# Reading a nanobody's interface with ArsR

One arginine stands apart at this site on the regulatory protein ArsR: it sits in a loop, while the residues that share the site lie on helices and strands. What should a nanobody offer such a surface?

The target sequence: MEQVNAILALAALAQSTRLETFRLLVRHEPDGLPAGDIARALAVPHNTMSTHLNILARAGLVSSERRSRLIVYRADVSRLRDLTLFLVQDCCGGNADLCAPLVEALNPCRSSEKVAP

The starting nanobody: ELQLVESGGGLVQAGGSLTVSCAASGDISGIEVMGWSRQAPGKERELVAEIDSDGDTDYADTVKGRFTISRDNAKNTLYLQMNSLKPEDTAMYYCAAVQKKGGNYNEHWGQGTQVTVSG

Structure prediction before any mutation:
């Protein structure tokens, strides 16, 4: 992942509604949600929600597809993976003690895996 | 950015007619579909009519034969002609557009215009 794309993704997540939108869409994988359902769940006007989704999509954090008359949005978890790898790739190069706890905290076999640093 | 502004709503008696308009401005490239949806108090937003870039139209069963969607490409304006109005048609009417940009679909909505049918 290039630095310019990492900055774009971080900027897109640096807003409360957009952060909650991304997290909500992760919980709804693989089906995704239409903008109206997201807006209702977050108590946000539909027009405001559509603008936030456009920002997230531009950053590559969500994708959309047309299903009949609906636009369905999904989190792009691979973009999150790439961003995470970008942020931590240098800390492992000479500091294995720093990286070992991070890798352990991200282990998917642990229940309630929301304790990443 | 693409902007949609509705106008033409108001109060009308049952059996009457009304036309609502939606002016599109800004970045109008890549619009594949435009349409009208409505939301009555306490109800979910429902599709009323849509028109694609080829001019093909589709209507909700509840409005077929009474409503006509049309588009003036020279003015970038979408219309909904509503005839034989019923009290059940009372709702906020929203203009919407689906625009394809960079491999993704973007939804755009106007602010809405109120249509109230009395009687």
């Amino acid at each position: 992942m290039e630095q310019v794309n990492a900055i774009l993704a971080l900027a897109a997540l640096a807003q409360s509604t957009r952060l909650e939108t991304f997290r909500l869409l992760v919980r709804h994988e693989p089906d995704g949600l239409p903008a109206g359902d997201i807006a209702r769940a977050l108590a946000v006007p539909h027009n405001t929600m559509s603008t936030h989704l456009n920002i997230l999509a531009r950053a590559g954090l969500v994708s959309s597809e047309r299903r009949s008359r609906l636009i369905v949005y999904r989190a792009d978890v691979s973009r999150l993976r790439d961003l995470t790898l970008f942020l931590v790739q240098d800390c492992c190069g000479g500091n294995a003690d720093l990286c070992a706890p991070l890798v352990e905290a991200l282990n998917p076999c642990r229940s309630s895996e929301k304790v990443a640093p | 950015e693409l902007q949609l502004v509705e106008s033409g709503g108001g109060l009308v008696q049952a059996g009457g007619s009304l036309t609502v308009s939606c002016a599109a401005s800004g970045d109008i490239s890549g619009i594949e579909v435009m349409g009208w949806s409505r939301q009555a108090p306490g109800k979910e937003r429902e599709l009323v009519a849509e028109i694609d870039s080829d001019g093909d139209t589709d209507y909700a069963d509840t409005v077929k034969g009474r409503f006509t969607i049309s588009r003036d490409n020279a003015k970038n304006t979408l219309y909904l002609q509503m005839n034989s109005l019923k009290p059940e048609d009372t709702a906020m009417y929203y203009c919407a557009a689906v625009q394809k940009k960079g491999g993704n679909y973007n939804e755009h909505w106007g602010q809405g215009t109120q249509v109230t049918v009395s009687g």

Every structure and outcome here is computed by a model, and none has been tested at the bench. Numbering runs sequentially along each chain and follows no antibody scheme. All mutations are in the nanobody, mostly in its binding loops, CDR1 to CDR3. Each mutant is made from the best design so far and compared with it.

## Y to N at position 105, E to Y at position 107

What happens when CDR3 loses a ring at 105 and gains one at 107? Predicted affinity falls. In the starting design, Y105 lies against target E65, R66 and I71, its backbone hydrogen bonding to target S64, while E107 rests on I71. The mutant cannot be placed reliably, and neither mutation can be singled out.

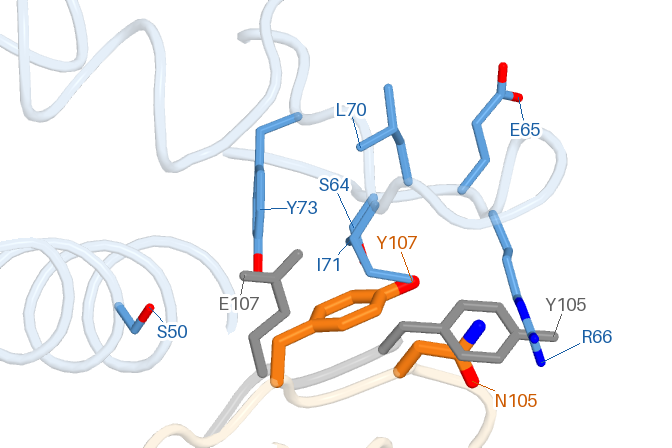
Y to N at 105 and E to Y at 107, overlaid on the earlier pose, with old side chains gray, new ones orange and target residues, including R66 and I71, blue. Throughout, dashed lines are the polar contacts of just the one model drawn; the text goes by what most predictions agree on, which may be fewer bonds.

## N to G at position 106

Does removing this CDR3 side chain matter? The mutant scores about level and is not kept. N106 leans on target N54, whereas glycine only grazes N54 and Y73, so the asparagine probably contributes little.

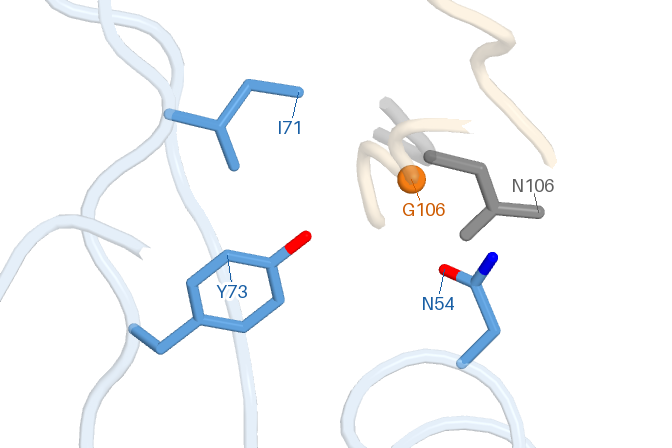
N to G at 106, beside target N54, I71 and Y73.

## Y to S at position 105, E to Y at position 107

How does serine at 105 fare alongside tyrosine at 107? The calculation disfavors the pair and finds no dependable pose. Serine is probably too small to cover the surface beneath Y105, but the mutation at 107 could also be responsible.

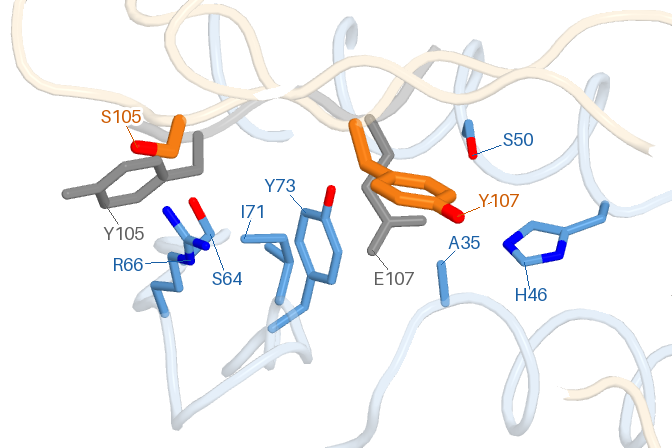
Y to S at 105 and E to Y at 107, overlaid on the earlier pose near target S64 and I71.

## V to L at position 98, E to L at position 107

Would two leucines suit CDR3? This mutant is predicted to bind more weakly. V98 brushes target I71 and E107 rests against it. Leucine looks a natural partner for isoleucine, yet the mutant's placement is too uncertain to show any such packing.

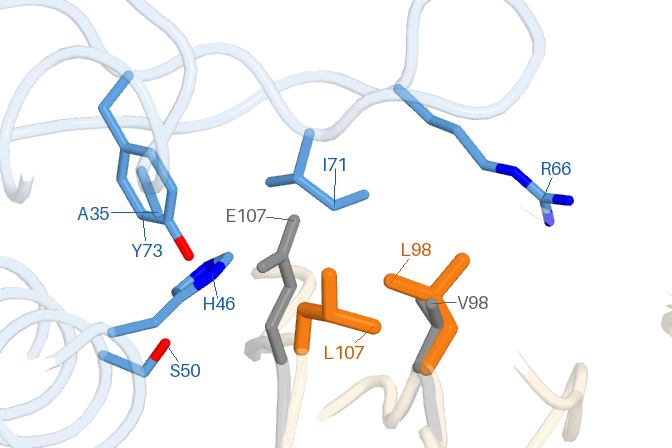
V to L at 98 and E to L at 107, overlaid on the earlier pose near target I71 and Y73.

## E to R at position 107

What if only the charge at 107 is reversed? The mutant scores below the start, with no trustworthy pose. The site includes target R66 and R69, so replacing the acid beside I71 with another arginine may be electrostatically costly.

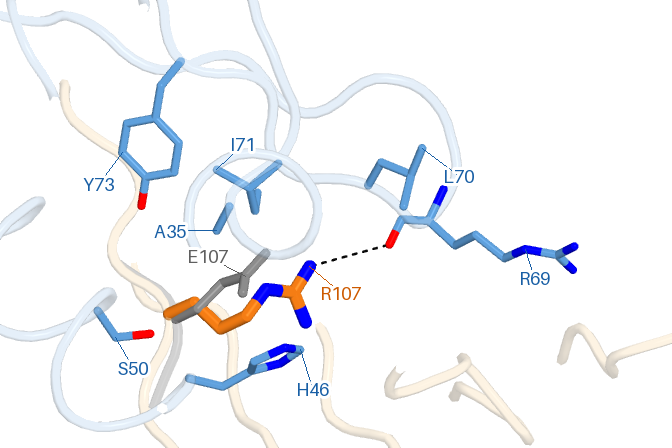
E to R at 107, near target R69, I71 and Y73.

## E to W at position 107

And a large, uncharged ring here? Tryptophan is inferior by the score. No reliable arrangement replaces glutamate's contact with target I71, and either added bulk or lost charge might be the reason.

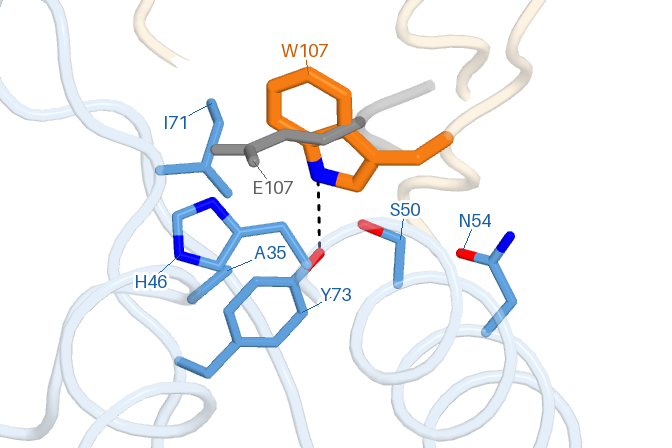
E to W at 107, near target S50, I71 and Y73.

## E to Q at position 50, N to T at position 104

Do two mild mutations, in CDR2 and CDR3, register? Together they lower predicted affinity. E50 forms a salt bridge with target R69, and N104 hydrogen bonds to the backbone of target S64. Neutral glutamine cannot make that bridge, but an unsettled pose leaves each mutation's share unknown.

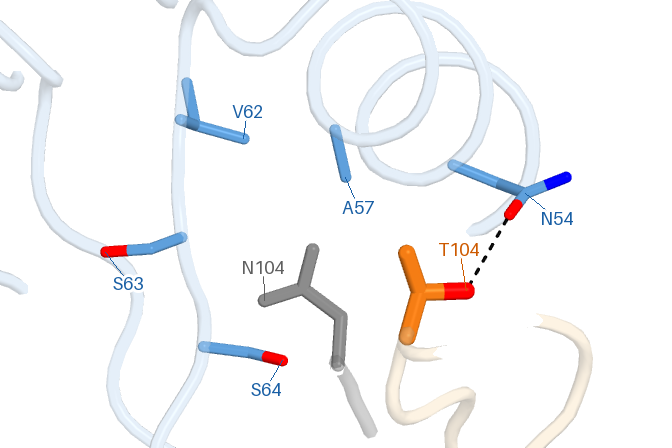
N to T at 104, beside target V62, S63 and S64.

## E to K at position 32

How does CDR1 take a charge reversal? The calculation disfavors it. E32 only skims target R66, but charges act at a distance, so lysine may be repelled. The mutant has no firm placement to confirm this.

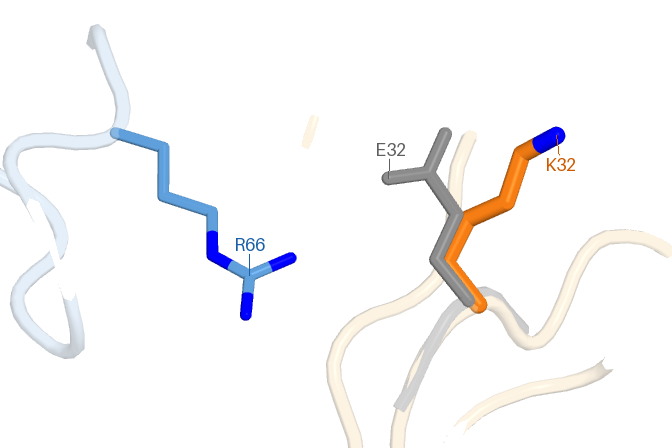
E to K at 32, overlaid on the earlier pose beside target R66.

## Y to L at position 105

Can leucine stand in for this tyrosine? The mutant is predicted to bind more weakly. Y105 covers target E65, R66 and I71, and with leucine the nanobody is not docked convincingly. The ring may help anchor the starting design.

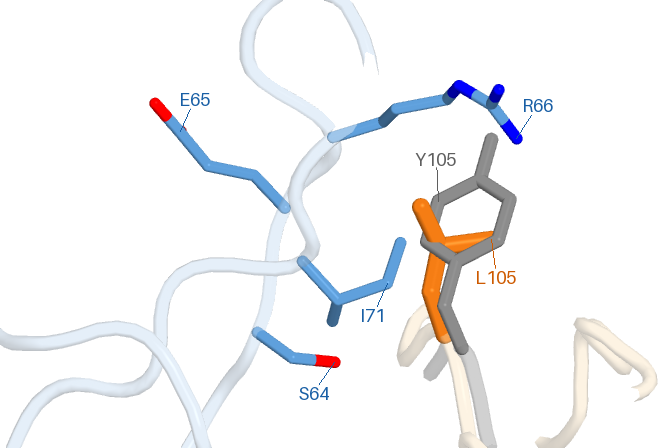
Y to L at 105, beside target E65, R66 and I71.

## E to H at position 50, E to Q at position 107

What comes of replacing two acids with other polar residues? The mutant scores below the start, which remains the best design so far. The pose is doubtful, and the cost could come from E50's bridge to target R69, E107's contact with target I71, or both.

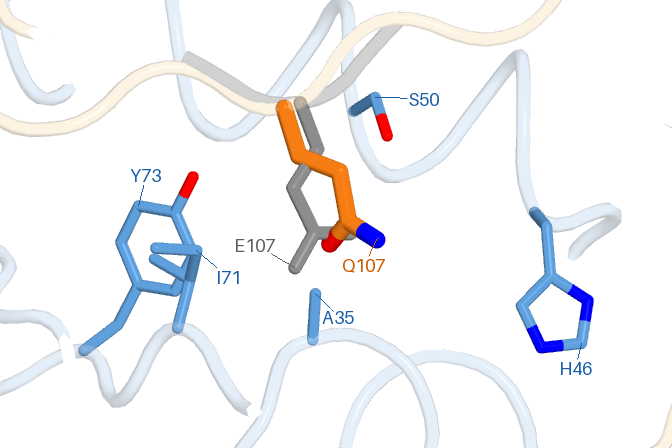
E to Q at 107, near target S50, I71 and Y73.

## V to Y at position 33, N to L at position 106

What about a ring in CDR1 with a leucine in CDR3? Predicted affinity rises, and both mutations are carried forward. Y33 lies against target R66, which valine hardly reaches, and L106 keeps the contact with target N54. In the framework, E44 gains a salt bridge to target R40, and R45 a hydrogen bond to target N47. Aromatic rings often pair well with arginine, though the credit here cannot be divided.

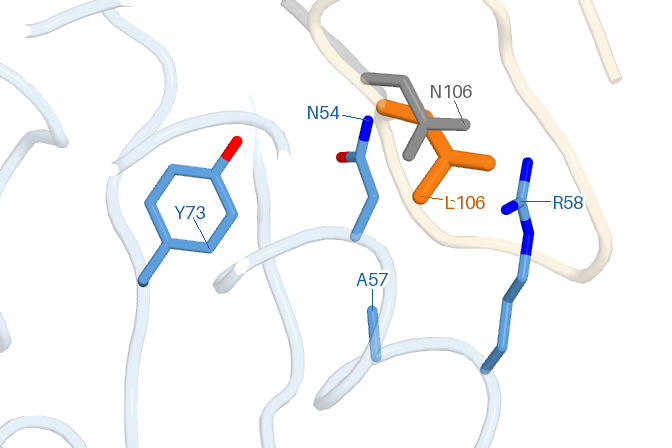
N to L at 106, near target N54, A57 and R58.

## E to Y at position 107

Does this new background accept tyrosine at 107? The mutant scores far below the best design so far. E107 now adds a backbone hydrogen bond with target N54 to its contact with I71. Tyrosine yields no credible pose, perhaps because of its size or the missing charge.

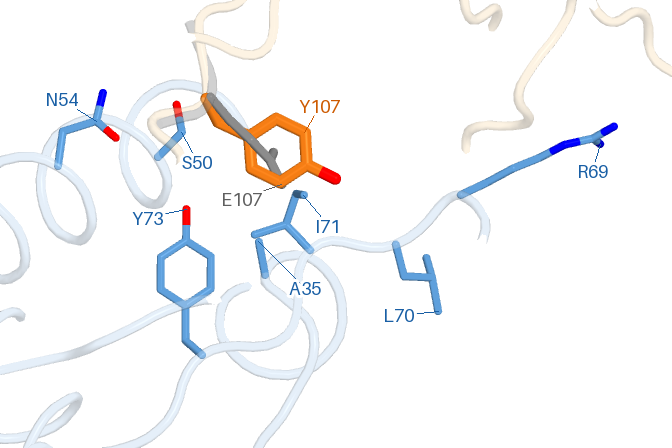
E to Y at 107, near target N54, I71 and Y73.

## Y to L at position 105, alongside Y33 and L106

What does leucine at 105 do now? It is predicted to bind far more tightly, and it is kept. L105 preserves the backbone bond to target S64 and the packing against E65, R66 and I71. Elsewhere, binder E50 switches its salt bridge from target R69 to R66, framework L47 settles against R69, and E107 gains a hydrogen bond to target Y73.

The smaller side chain may let the interface reseat. Since the same mutation is disfavored in the starting design, the benefit appears to depend on Y33, L106 or both.

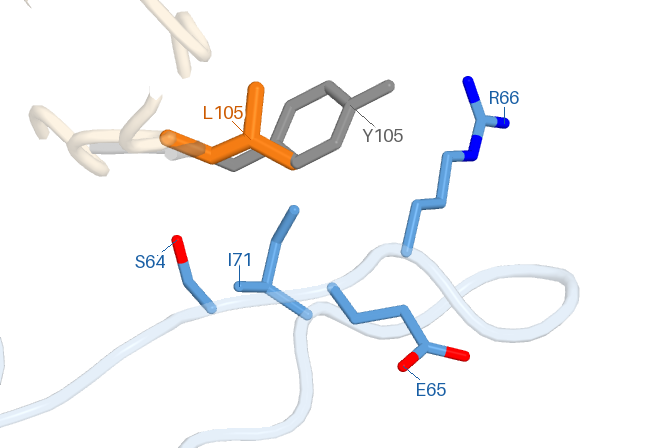
Y to L at 105, beside target S64, E65, R66 and I71.

## Y to Q at position 33, Y to E at position 59

Can flexible polar side chains replace tyrosines in CDR1 and CDR2? Predicted affinity falls sharply. Q33 trades packing for a hydrogen bond with target R66, while E59 loses Y59's backbone bond to target R69 and finds no lasting partner. Binder L47 also loses R69, and E50 its bridge to R66, suggesting that the contacts around these arginines support one another.

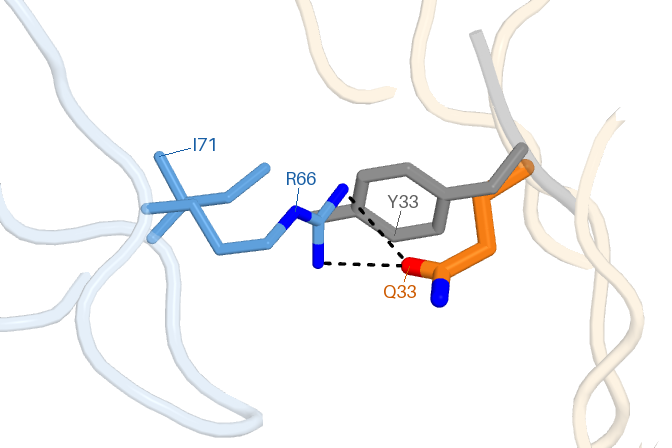
Y to Q at 33, beside target R66 and I71.

## V to I at position 98, E to R at position 107

How do isoleucine and arginine fare together in CDR3? The calculation strongly disfavors them and cannot settle on a pose. V98 and E107 both press against target I71, and E107 also bonds to target N54 and Y73. Arginine is already disfavored alone in the starting design, so isoleucine's part is unclear.

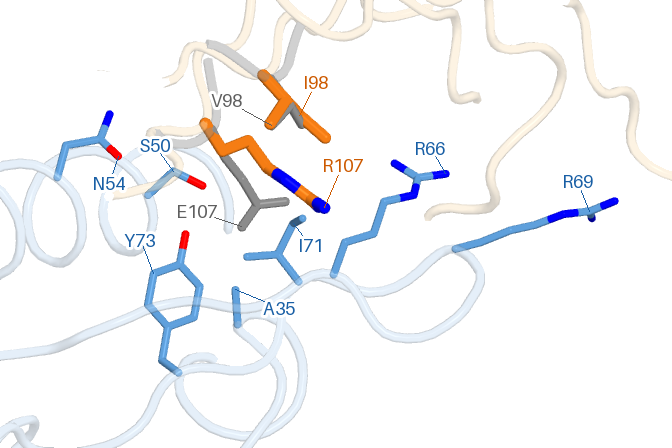
V to I at 98 and E to R at 107, near target N54, I71 and Y73.

## K to F at position 101, H to N at position 108

What follows from phenylalanine at 101 and asparagine at 108 in CDR3? The pair is superior by the score and joins the best design so far. K101 has no consistent partner, whereas F101 lies against target R58. H108 grazes target N54 and R58, and N108 only N54. Binder N104 gains a hydrogen bond to the backbone of target V62 and packing against S63, while E107 loses its bond to Y73. A ring plausibly suits R58 better than a like charge does, but neither mutation is tested alone.

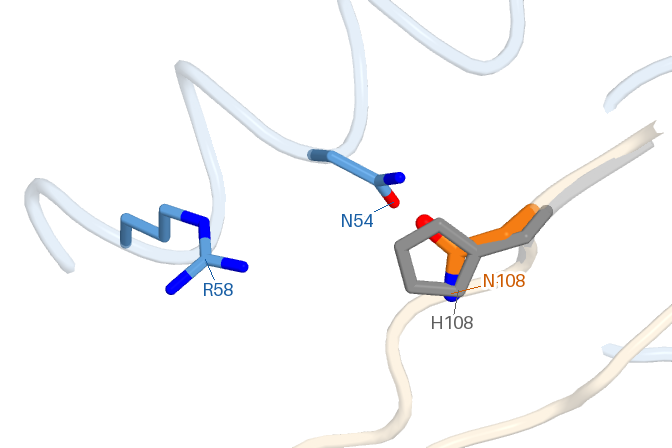
H to N at 108, near target N54 and R58.

## F to Q at position 101, L to Y at position 105

Suppose 101 gives up its ring and 105 regains one? The mutant is predicted to bind far more weakly. Q101 does not hold target R58, binder L106 loses its contact with that arginine, and N104 loses its bond to target V62. Y105 keeps leucine's contacts and adds packing against S64. This points toward position 101 without clearing 105.

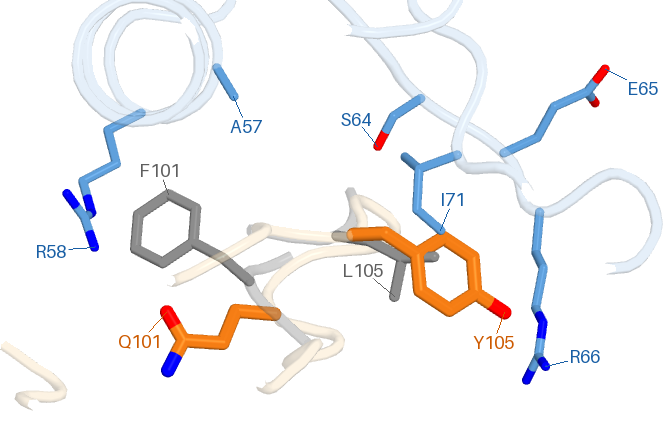
F to Q at 101 and L to Y at 105, near target R58, S64 and R66.

## L to G at position 105

Is the backbone alone enough at 105? Glycine scores far below leucine, leaving the nanobody's placement uncertain. It could in principle still bond to target S64, but it has no side chain to lay against E65, R66 and I71, and it may loosen the loop.

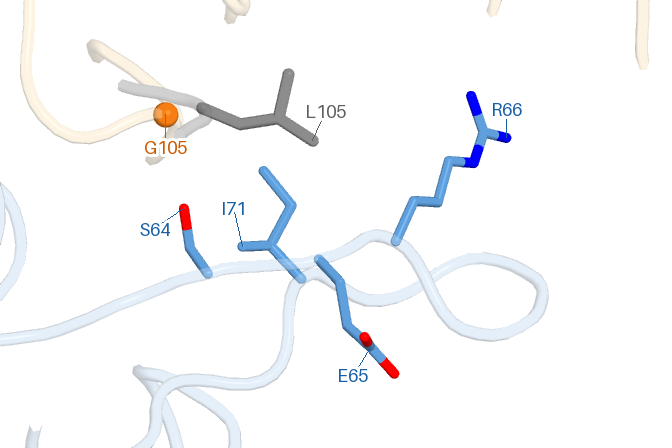
L to G at 105, overlaid on the earlier pose beside target E65, R66 and I71.

## Y to V at position 33, L to Y at position 105

What if these two positions return to their starting residues? Predicted affinity falls, and neither mutation is kept. V33 still meets target R66, and Y105 has the same partners as leucine, so the contacts do not explain the loss.

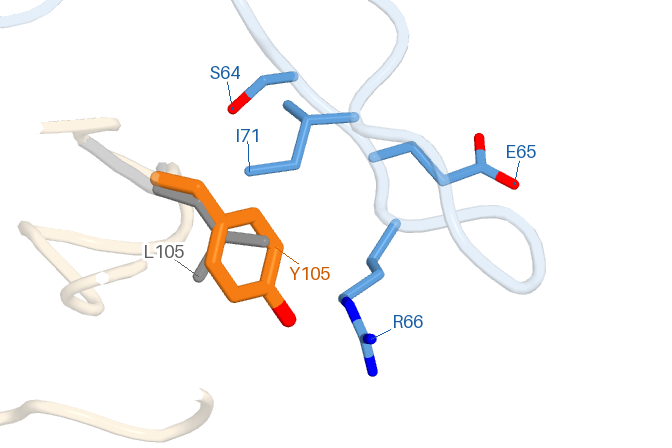
L to Y at 105, beside target S64, E65, R66 and I71.

## What ArsR asks of a binder

The best design overall carries Y33, F101, L105, L106 and N108. It scores far above the start, and its interface is predicted with confidence.

Its sequence: ELQLVESGGGLVQAGGSLTVSCAASGDISGIEYMGWSRQAPGKERELVAEIDSDGDTDYADTVKGRFTISRDNAKNTLYLQMNSLKPEDTAMYYCAAVQKFGGNLLENWGQGTQVTVSG

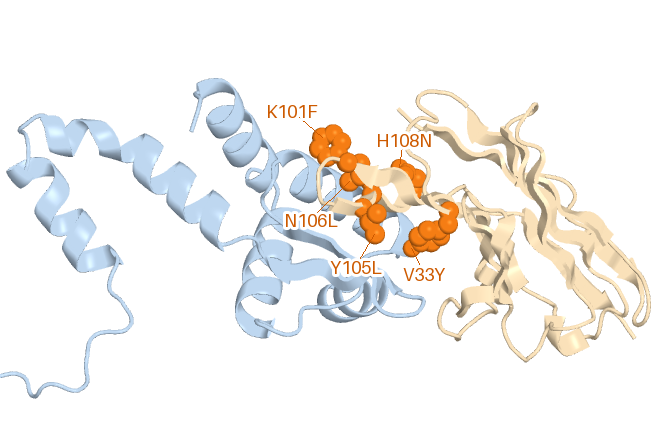
The whole complex, with ArsR pale blue, the nanobody pale orange and side chains that differ from the start as orange spheres.

The predictions favor a CDR3 that hydrogen bonds to the target strand at V62 and S64 through N104 and L105. Leucine is preferred at 105 once Y33 and L106 are present. Nearby, V98 and E107 cover target I71, and every mutant that replaces this glutamate is disfavored.

They also favor meeting the target's arginines with acids and with aromatic or aliphatic surfaces. Target R66 takes Y33 and E50, R69 takes L47, D58 and the backbone of Y59, R58 takes F101 and L106, and R40 takes E44. Framework R45, W109 and G110 hold the target helix around H46 and N47, although no mutant tests them.

The calculation argues against positive charge at binder positions 32 and 107, rings at 107 and glycine at 105. Less certainly, because the evidence comes from paired mutations, it argues against losing the acid at 50 or placing glutamine at 33 or 101.